Interviewer: What surface does this binder cover?

Designer: It lies across a face made largely of strands and loops on a DNA transformation protein from Amaricoccus, where aromatic and aliphatic side chains sit among arginines and lysines. Every structure and effect on binding here comes from computation, not from measurement.

Interviewer: The target sequence is: MLGGMAKARPEILDYYAELFEPLGVVEARRLFGGWQLLLDGRGFAFVISDVLYFRTDPPLRSELEGEGSRPFAYSRKDGREISTKLMSAPEADVDDPDALRAWAVRALAVG

The starting minibinder, 71 residues long and our first reference, is: SEEFFFLDFMSEEELIEFLIAMAELFENPKDFIEILKEIREKLGPERFEKVLKEFIKRYKKEIEEEEAESQ

Folding the sequences together gives this model.
């Protein structure tokens, strides 16, 4: 779907919406710099620059780090970075819908 | 105070939505406070108060809805 005068929704969001649909009603909420994904109104992930990030708590973060995932970080004007609890989907899993859905279930359970 | 580069380009509504989405997602909670201070410097006290009240209102609603669905 081509956007009109406003910024267009990335095609990758349609892919993720279909991928996560078995888990519930998928919504994408536009945010500056990216998109938040929600399942049944509960935010669980973000898509930023075409990279899928899951929200995490410490145990899930640690597991995803072991899979090679990296946190999303914001840059400050002084060059310092602000790290977040958003962790990228493991590279090995980005083309594996079952693996992504399993991570999403974990992210939905985060407090 | 230091400025957050990405905040320079957000409208008030985008700021509210950003705060709602990110309120619990900073690794260091002090960074959330610094973002609030930067927004206050950008908007001035009167506009900041309105943004903060709307953020709190919407954020509380999201928390209450999450709790109801989990129970």
């Amino acid at each position: 779907m081509l956007g009109g005068m406003a910024k267009a929704r990335p095609e990758i969001l349609d892919y993720y919406a279909e991928l996560f649909e078995p888990l519930g009603v998928v919504e994408a909420r536009r945010l500056f710099g990216g998109w938040q994904l929600l399942l049944d109104g509960r935010g669980f992930a973000f898509v930023i620059s075409d990279v899928l990030y899951f929200r995490t708590d410490p145990p899930l973060r640690s597991e995803l780090e072991g899979e090679g995932s990296r946190p999303f970080a914001y840059s400050r004007k002084d060059g310092r970075e602000i790290s977040t609890k958003l962790m990228s989907a493991p590279e090995a899993d980005v083309d594996d819908p079952d693996a992504l859905r399993a991570w999403a279930v974990r992210a939905l359970a985060v407090g | 105070s230091e400025e957050f580069f990405f905040l320079d380009f957000m409208s008030e509504e985008e700021l509210i939505e950003f705060l709602i989405a990110m309120a619990e997602l900073f690794e260091n909670p002090k960074d959330f406070i610094e973002i609030l201070k930067e927004i206050r410097e950008k908007l001035g006290p009167e506009r900041f108060e309105k943004v903060l009240k709307e953020f709190i209102k919407r954020y509380k609603k999201e928390i209450e809805e999450e709790e109801a669905e989990s129970q």

The first step changes the binder's F to W at position 9 and E to D at position 17. F9 rests on target F32, while E17 grazes target R30 and L31. Is it correct to say this outperforms the reference?

Designer: No, it is predicted to underperform. Its placement is uncertain, and neither replacement can be singled out.

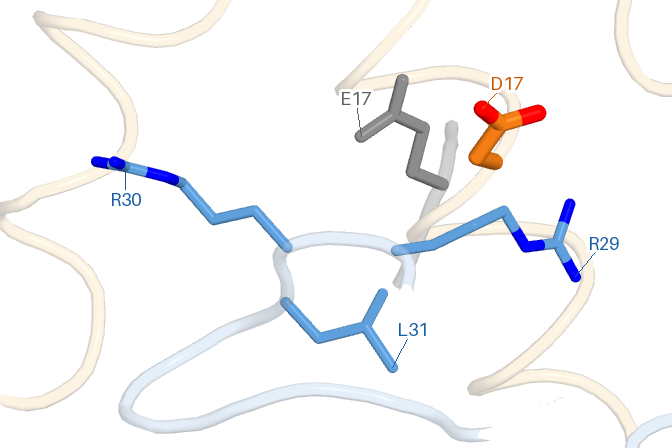
E to D at position 17 near target R29, R30 and L31, with the old side chain gray, the new one orange and target residues blue. Dashes in these pictures mark polar contacts in a single prediction; a bond that most other predictions lack is treated as absent in the text.

Interviewer: Next is M to I at position 22, in the binder's first helix, where methionine lies against target F46, Y74 and L86. Does the binder become less sticky?

Designer: Yes, in the prediction, and no reliable binding arrangement emerges. Shorter, branched isoleucine may fit this hydrophobic patch less well than flexible methionine.

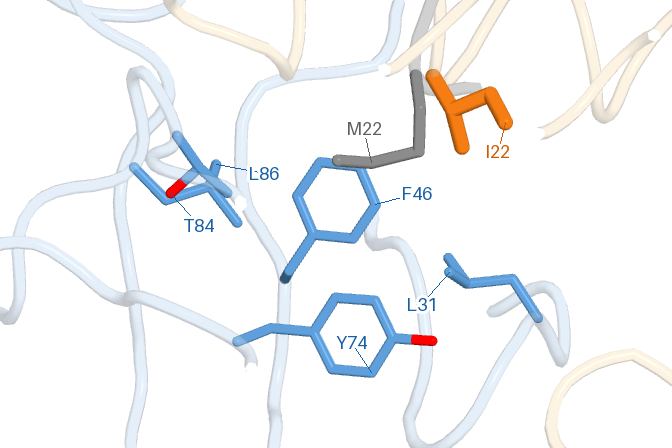
M to I at position 22, with target F46, Y74 and L86.

Interviewer: Binder E62, in the third helix, has no consistent target contact. Does E to W at position 62 do anything to binding?

Designer: Yes, it weakens predicted binding. The complex is uncertain, and the contacts offer no explanation.

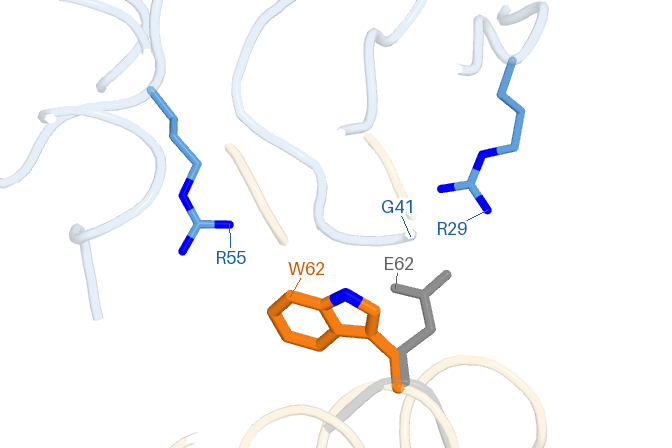
E to W at position 62, overlaid on the earlier design's pose, with target R29, G41 and R55.

Interviewer: Binder E27, in a loop, forms a salt bridge with target R61, leans on S83 and shares a backbone hydrogen bond with it. Does E to V at position 27 outperform the reference?

Designer: It does in the prediction, and becomes the reference. Valine gives up the salt bridge, keeps the S83 interactions and adds contact with T84. Elsewhere, binder F6 reaches target F32, L25 reaches R55 and E38 pairs with R76, while F4 leaves I82. Valine favors an extended backbone, which may suit this pairing with a target strand.

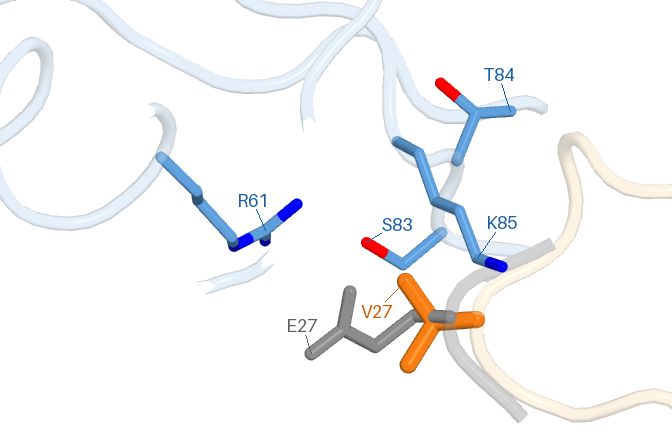
E to V at position 27, with target R61, S83, T84 and K85.

Interviewer: Now E to R at position 17, where the binder's first-helix glutamate only brushes target R29 and L31. Is the binder less sticky?

Designer: Yes, it is expected to be, with no dependable placement. A positive charge near target arginines may be unfavorable.

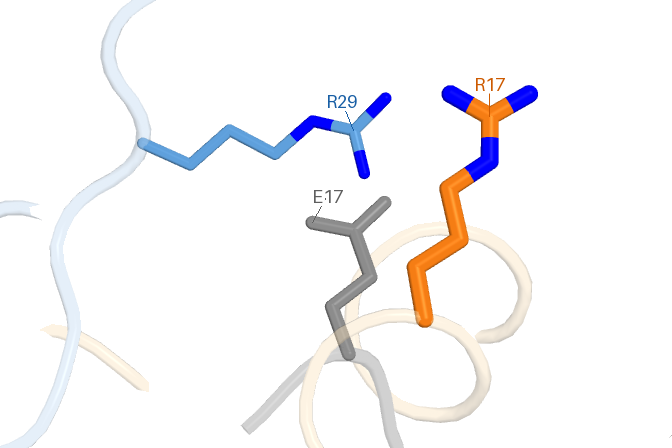
E to R at position 17, with target R29.

Interviewer: Binder E3, in the opening loop, touches target F32 and Y74, and D31, in the second helix, touches I82. Do E to D at position 3 and D to E at position 31 affect binding?

Designer: Yes, they greatly weaken predicted binding and leave the pose unresolved. Both preserve charge, so side-chain length may matter at either site or both.

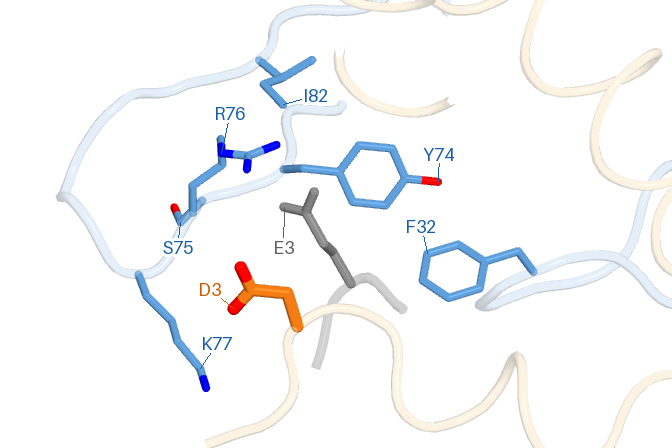
E to D at position 3, overlaid on the earlier design's pose, with target F32, Y74 and K77.

Interviewer: Binder F5, in that loop, makes no lasting target contact. Would F to A at position 5 outperform the reference?

Designer: No, it is predicted to underperform, without a trustworthy pose. The reference's contacts don't reveal why.

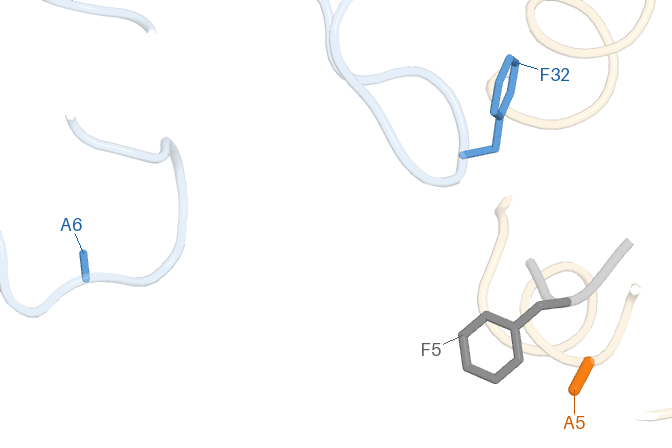
F to A at position 5, with target A6 and F32.

Interviewer: Binder L25, a loop residue, nestles against target F46, R55 and L86, with a backbone hydrogen bond to K85. With L to H at position 25, is the binder less sticky?

Designer: Yes, much less in the model, and its position is unclear. A polar ring probably substitutes poorly for leucine in this largely hydrophobic spot.

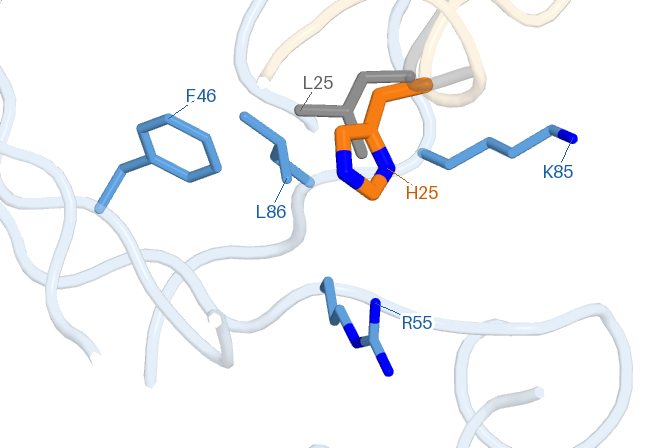
L to H at position 25, with target F46, R55, K85 and L86.

Interviewer: Binder E38, in the second helix, has a salt bridge to target R76. Does E to D at position 38 do anything?

Designer: Yes, it weakens computed binding. Aspartate keeps the bridge and adds a hydrogen bond to Y74, but the binder shifts: its F4 and I35 meet Y74, while F26 loses it. The shorter acid may hold its partner at the expense of the overall fit.

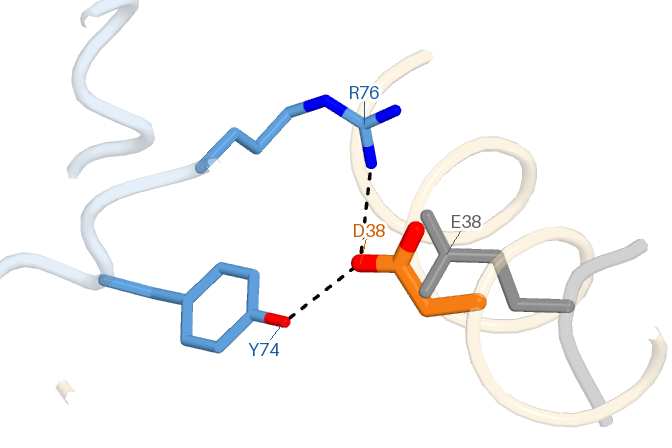
E to D at position 38, with target Y74 and R76.

Interviewer: Take S to K at position 1 with E to R at position 34. Binder S1 has no regular partner, and E34, in the second helix, skims target R76 and R80. Does this outperform the reference?

Designer: No, it falls far below it in the prediction, with no clear docking. Added positive charge could be repelled by this basic surface, though the replacements cannot be separated.

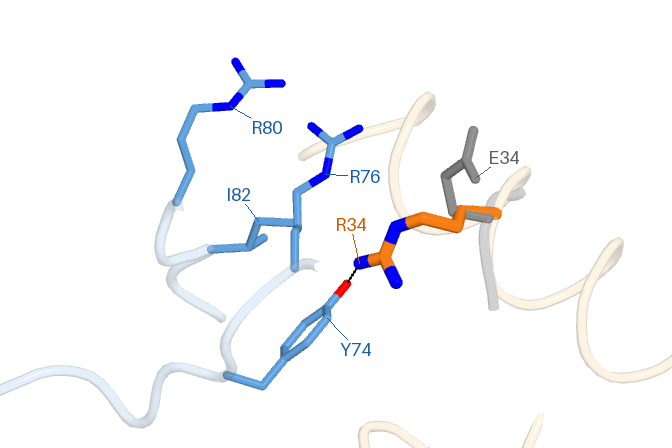
E to R at position 34, with target R76, R80 and I82.

Interviewer: Now combine E to R at position 17 with E to Y at position 34. These binder glutamates lightly touch target R29 and L31, and R76 and R80, respectively. Less sticky?

Designer: No, it is predicted to be stickier, and both replacements enter the reference. Y34 lies against R76 and I82 and hydrogen bonds to the K77 backbone. Binder E38 switches its salt bridge from R76 to K77, while R17 only grazes R30 and L31. Since R17 alone fared worse, tyrosine is the likely contributor, offering both a broad ring and a hydroxyl, though it is not tested alone.

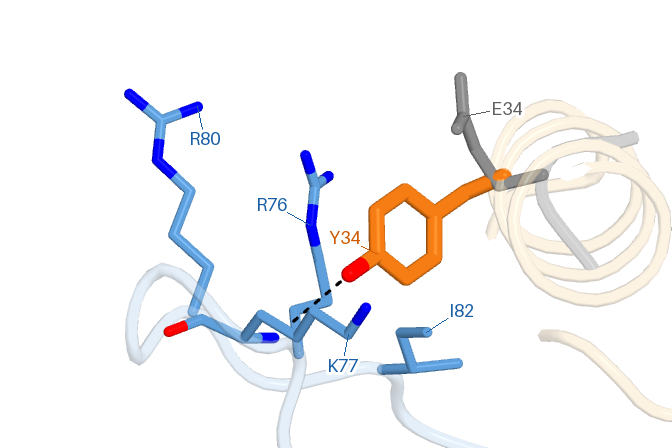
E to Y at position 34, with target R76, K77, R80 and I82.

Interviewer: Binder M22 now rests on target F46, and Y34 has the contacts you just described. Do M to E at position 22 and Y to L at position 34 change binding?

Designer: Yes, predicted binding drops sharply, and no pose is convincing. Glutamate brings charge to a hydrophobic patch, and leucine lacks tyrosine's ring and hydroxyl. Either could be responsible.

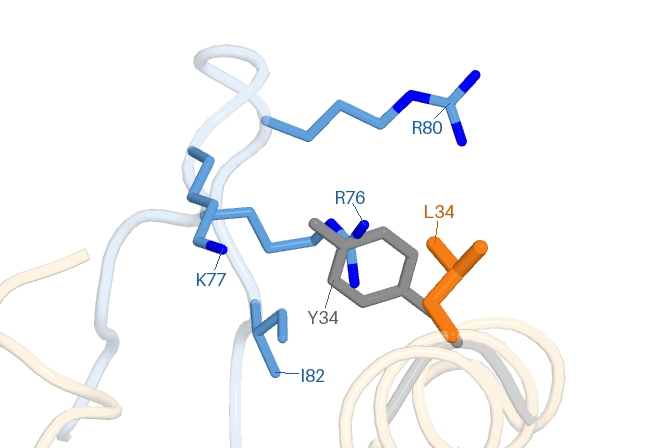
Y to L at position 34, with target R76, K77, R80 and I82.

Interviewer: Binder A21, in the first helix, tucks against target L31 and F46. Does A to G at position 21 outperform the reference?

Designer: No, it underperforms in the model. Glycine keeps no steady contact, and binder I35 also loses target I82. Alanine's methyl probably fills a small space, and glycine may loosen the helix too.

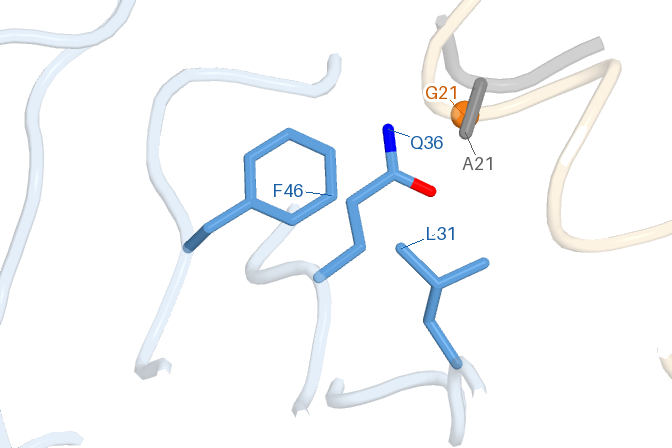
A to G at position 21, with target L31, Q36 and F46.

Interviewer: The binder's loop residue F26 and helical D31 both touch target I82. With F to E at position 26 and D to I at position 31, is it less sticky?

Designer: Yes, far less by prediction, with the arrangement in doubt. Swapping a ring for a charge beside I82 could be costly, but the change at position 31 may also contribute.

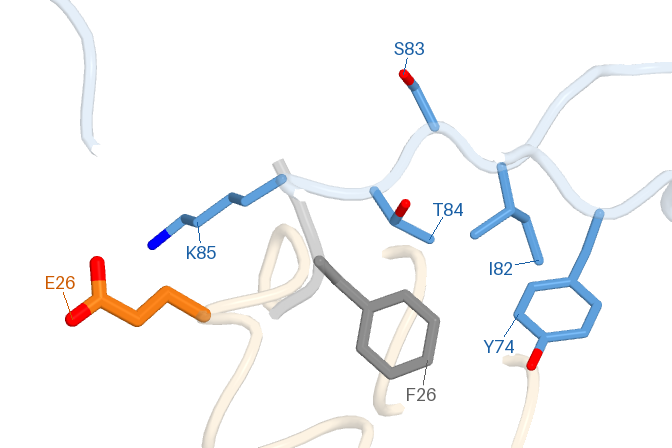
F to E at position 26, overlaid on the earlier design's pose, with target Y74, I82 and T84.

Interviewer: What about S to G at position 1 with F to A at position 26? Binder S1 brushes target S75, and F26 sits on I82. Any effect?

Designer: Yes, modelled binding weakens. G1 skims A73 and S75, and A26 only grazes S83 and K85. Binder E2 gains contacts with target S49, F72 and A73, while E62 loses a salt bridge to R29. Losing the ring is a plausible cause, though again it isn't isolated.

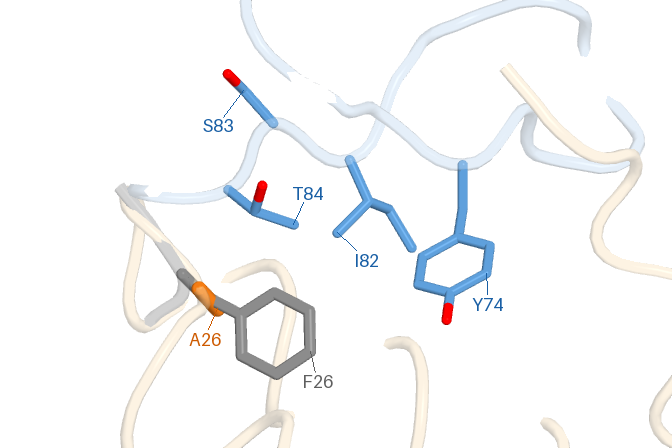
F to A at position 26, with target Y74, I82, S83 and T84.

Interviewer: Binder E24, in the loop after the first helix, makes a backbone hydrogen bond with target K85. Does E to D at position 24 outperform the reference?

Designer: Yes, by a large predicted margin, and it becomes the reference. Aspartate keeps that bond and adds a salt bridge to target R55. The shorter side chain apparently positions the same charge better.

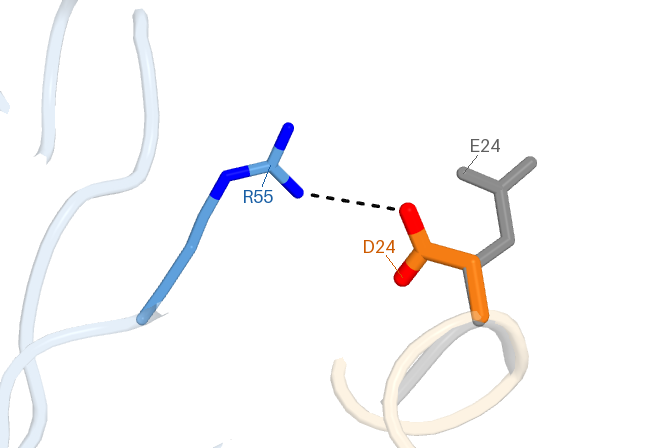
E to D at position 24, with target R55.

Interviewer: Binder I35, in the second helix, presses on target I82. With I to V at position 35, is the binder less sticky?

Designer: Yes, the prediction is less sticky. Valine hardly reaches I82. Binder F6 gains target F32, but F5 loses R76, F9 loses F32 and F26 loses T84. Isoleucine's extra carbon likely helps seat the helix.

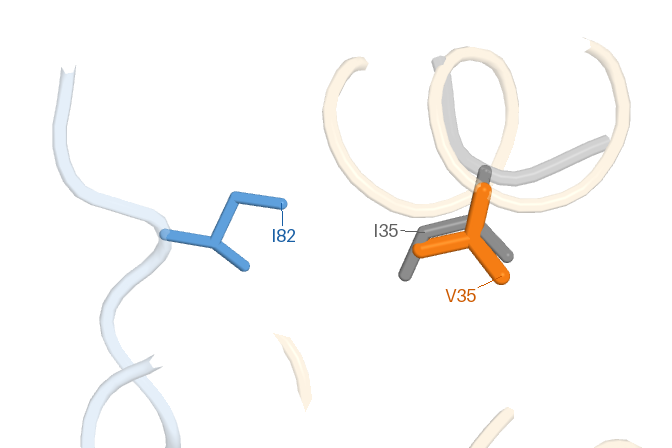
I to V at position 35, with target I82.

Interviewer: Which design is best overall?

Designer: The one carrying E to V at position 27, E to R at position 17, E to Y at position 34 and E to D at position 24. It is predicted to bind far better than the start, with a confidently modelled interface.

Its sequence is: SEEFFFLDFMSEEELIRFLIAMADLFVNPKDFIYILKEIREKLGPERFEKVLKEFIKRYKKEIEEEEAESQ

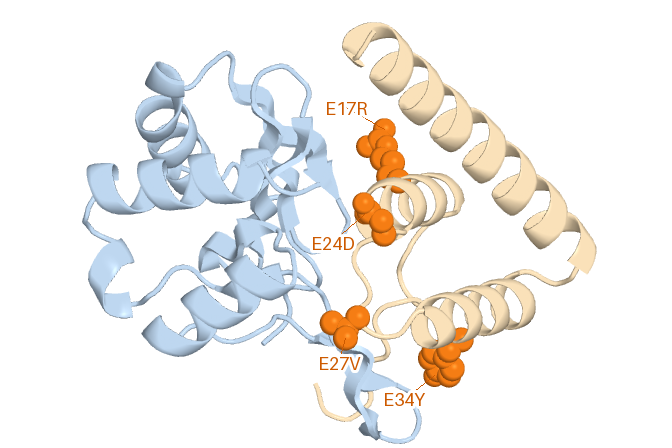
The whole final complex, with the target pale blue, the binder pale orange and side chains differing from the start as orange spheres.

Interviewer: So what does this target want from a binder?

Designer: The predictions favor a hydrophobic center: binder A21, M22 and L25 around target F46, and F26 and I35 against I82. The binder's L25 and V27 pair through their backbones with target K85 and S83, while its N-terminal phenylalanines cover F32, Y74 and R76.

Around that center, they favor a short acid at position 24 for target R55, tyrosine at position 34 for R76, K77 and I82, and the longer acid at position 38. Binder E62 and E66 also pair with target R29 and R42.

They disfavor shrinking the central side chains, making them polar or, generally, adding positive charge near the target's arginines. R17 remains in the best design, but nothing shows that it helps.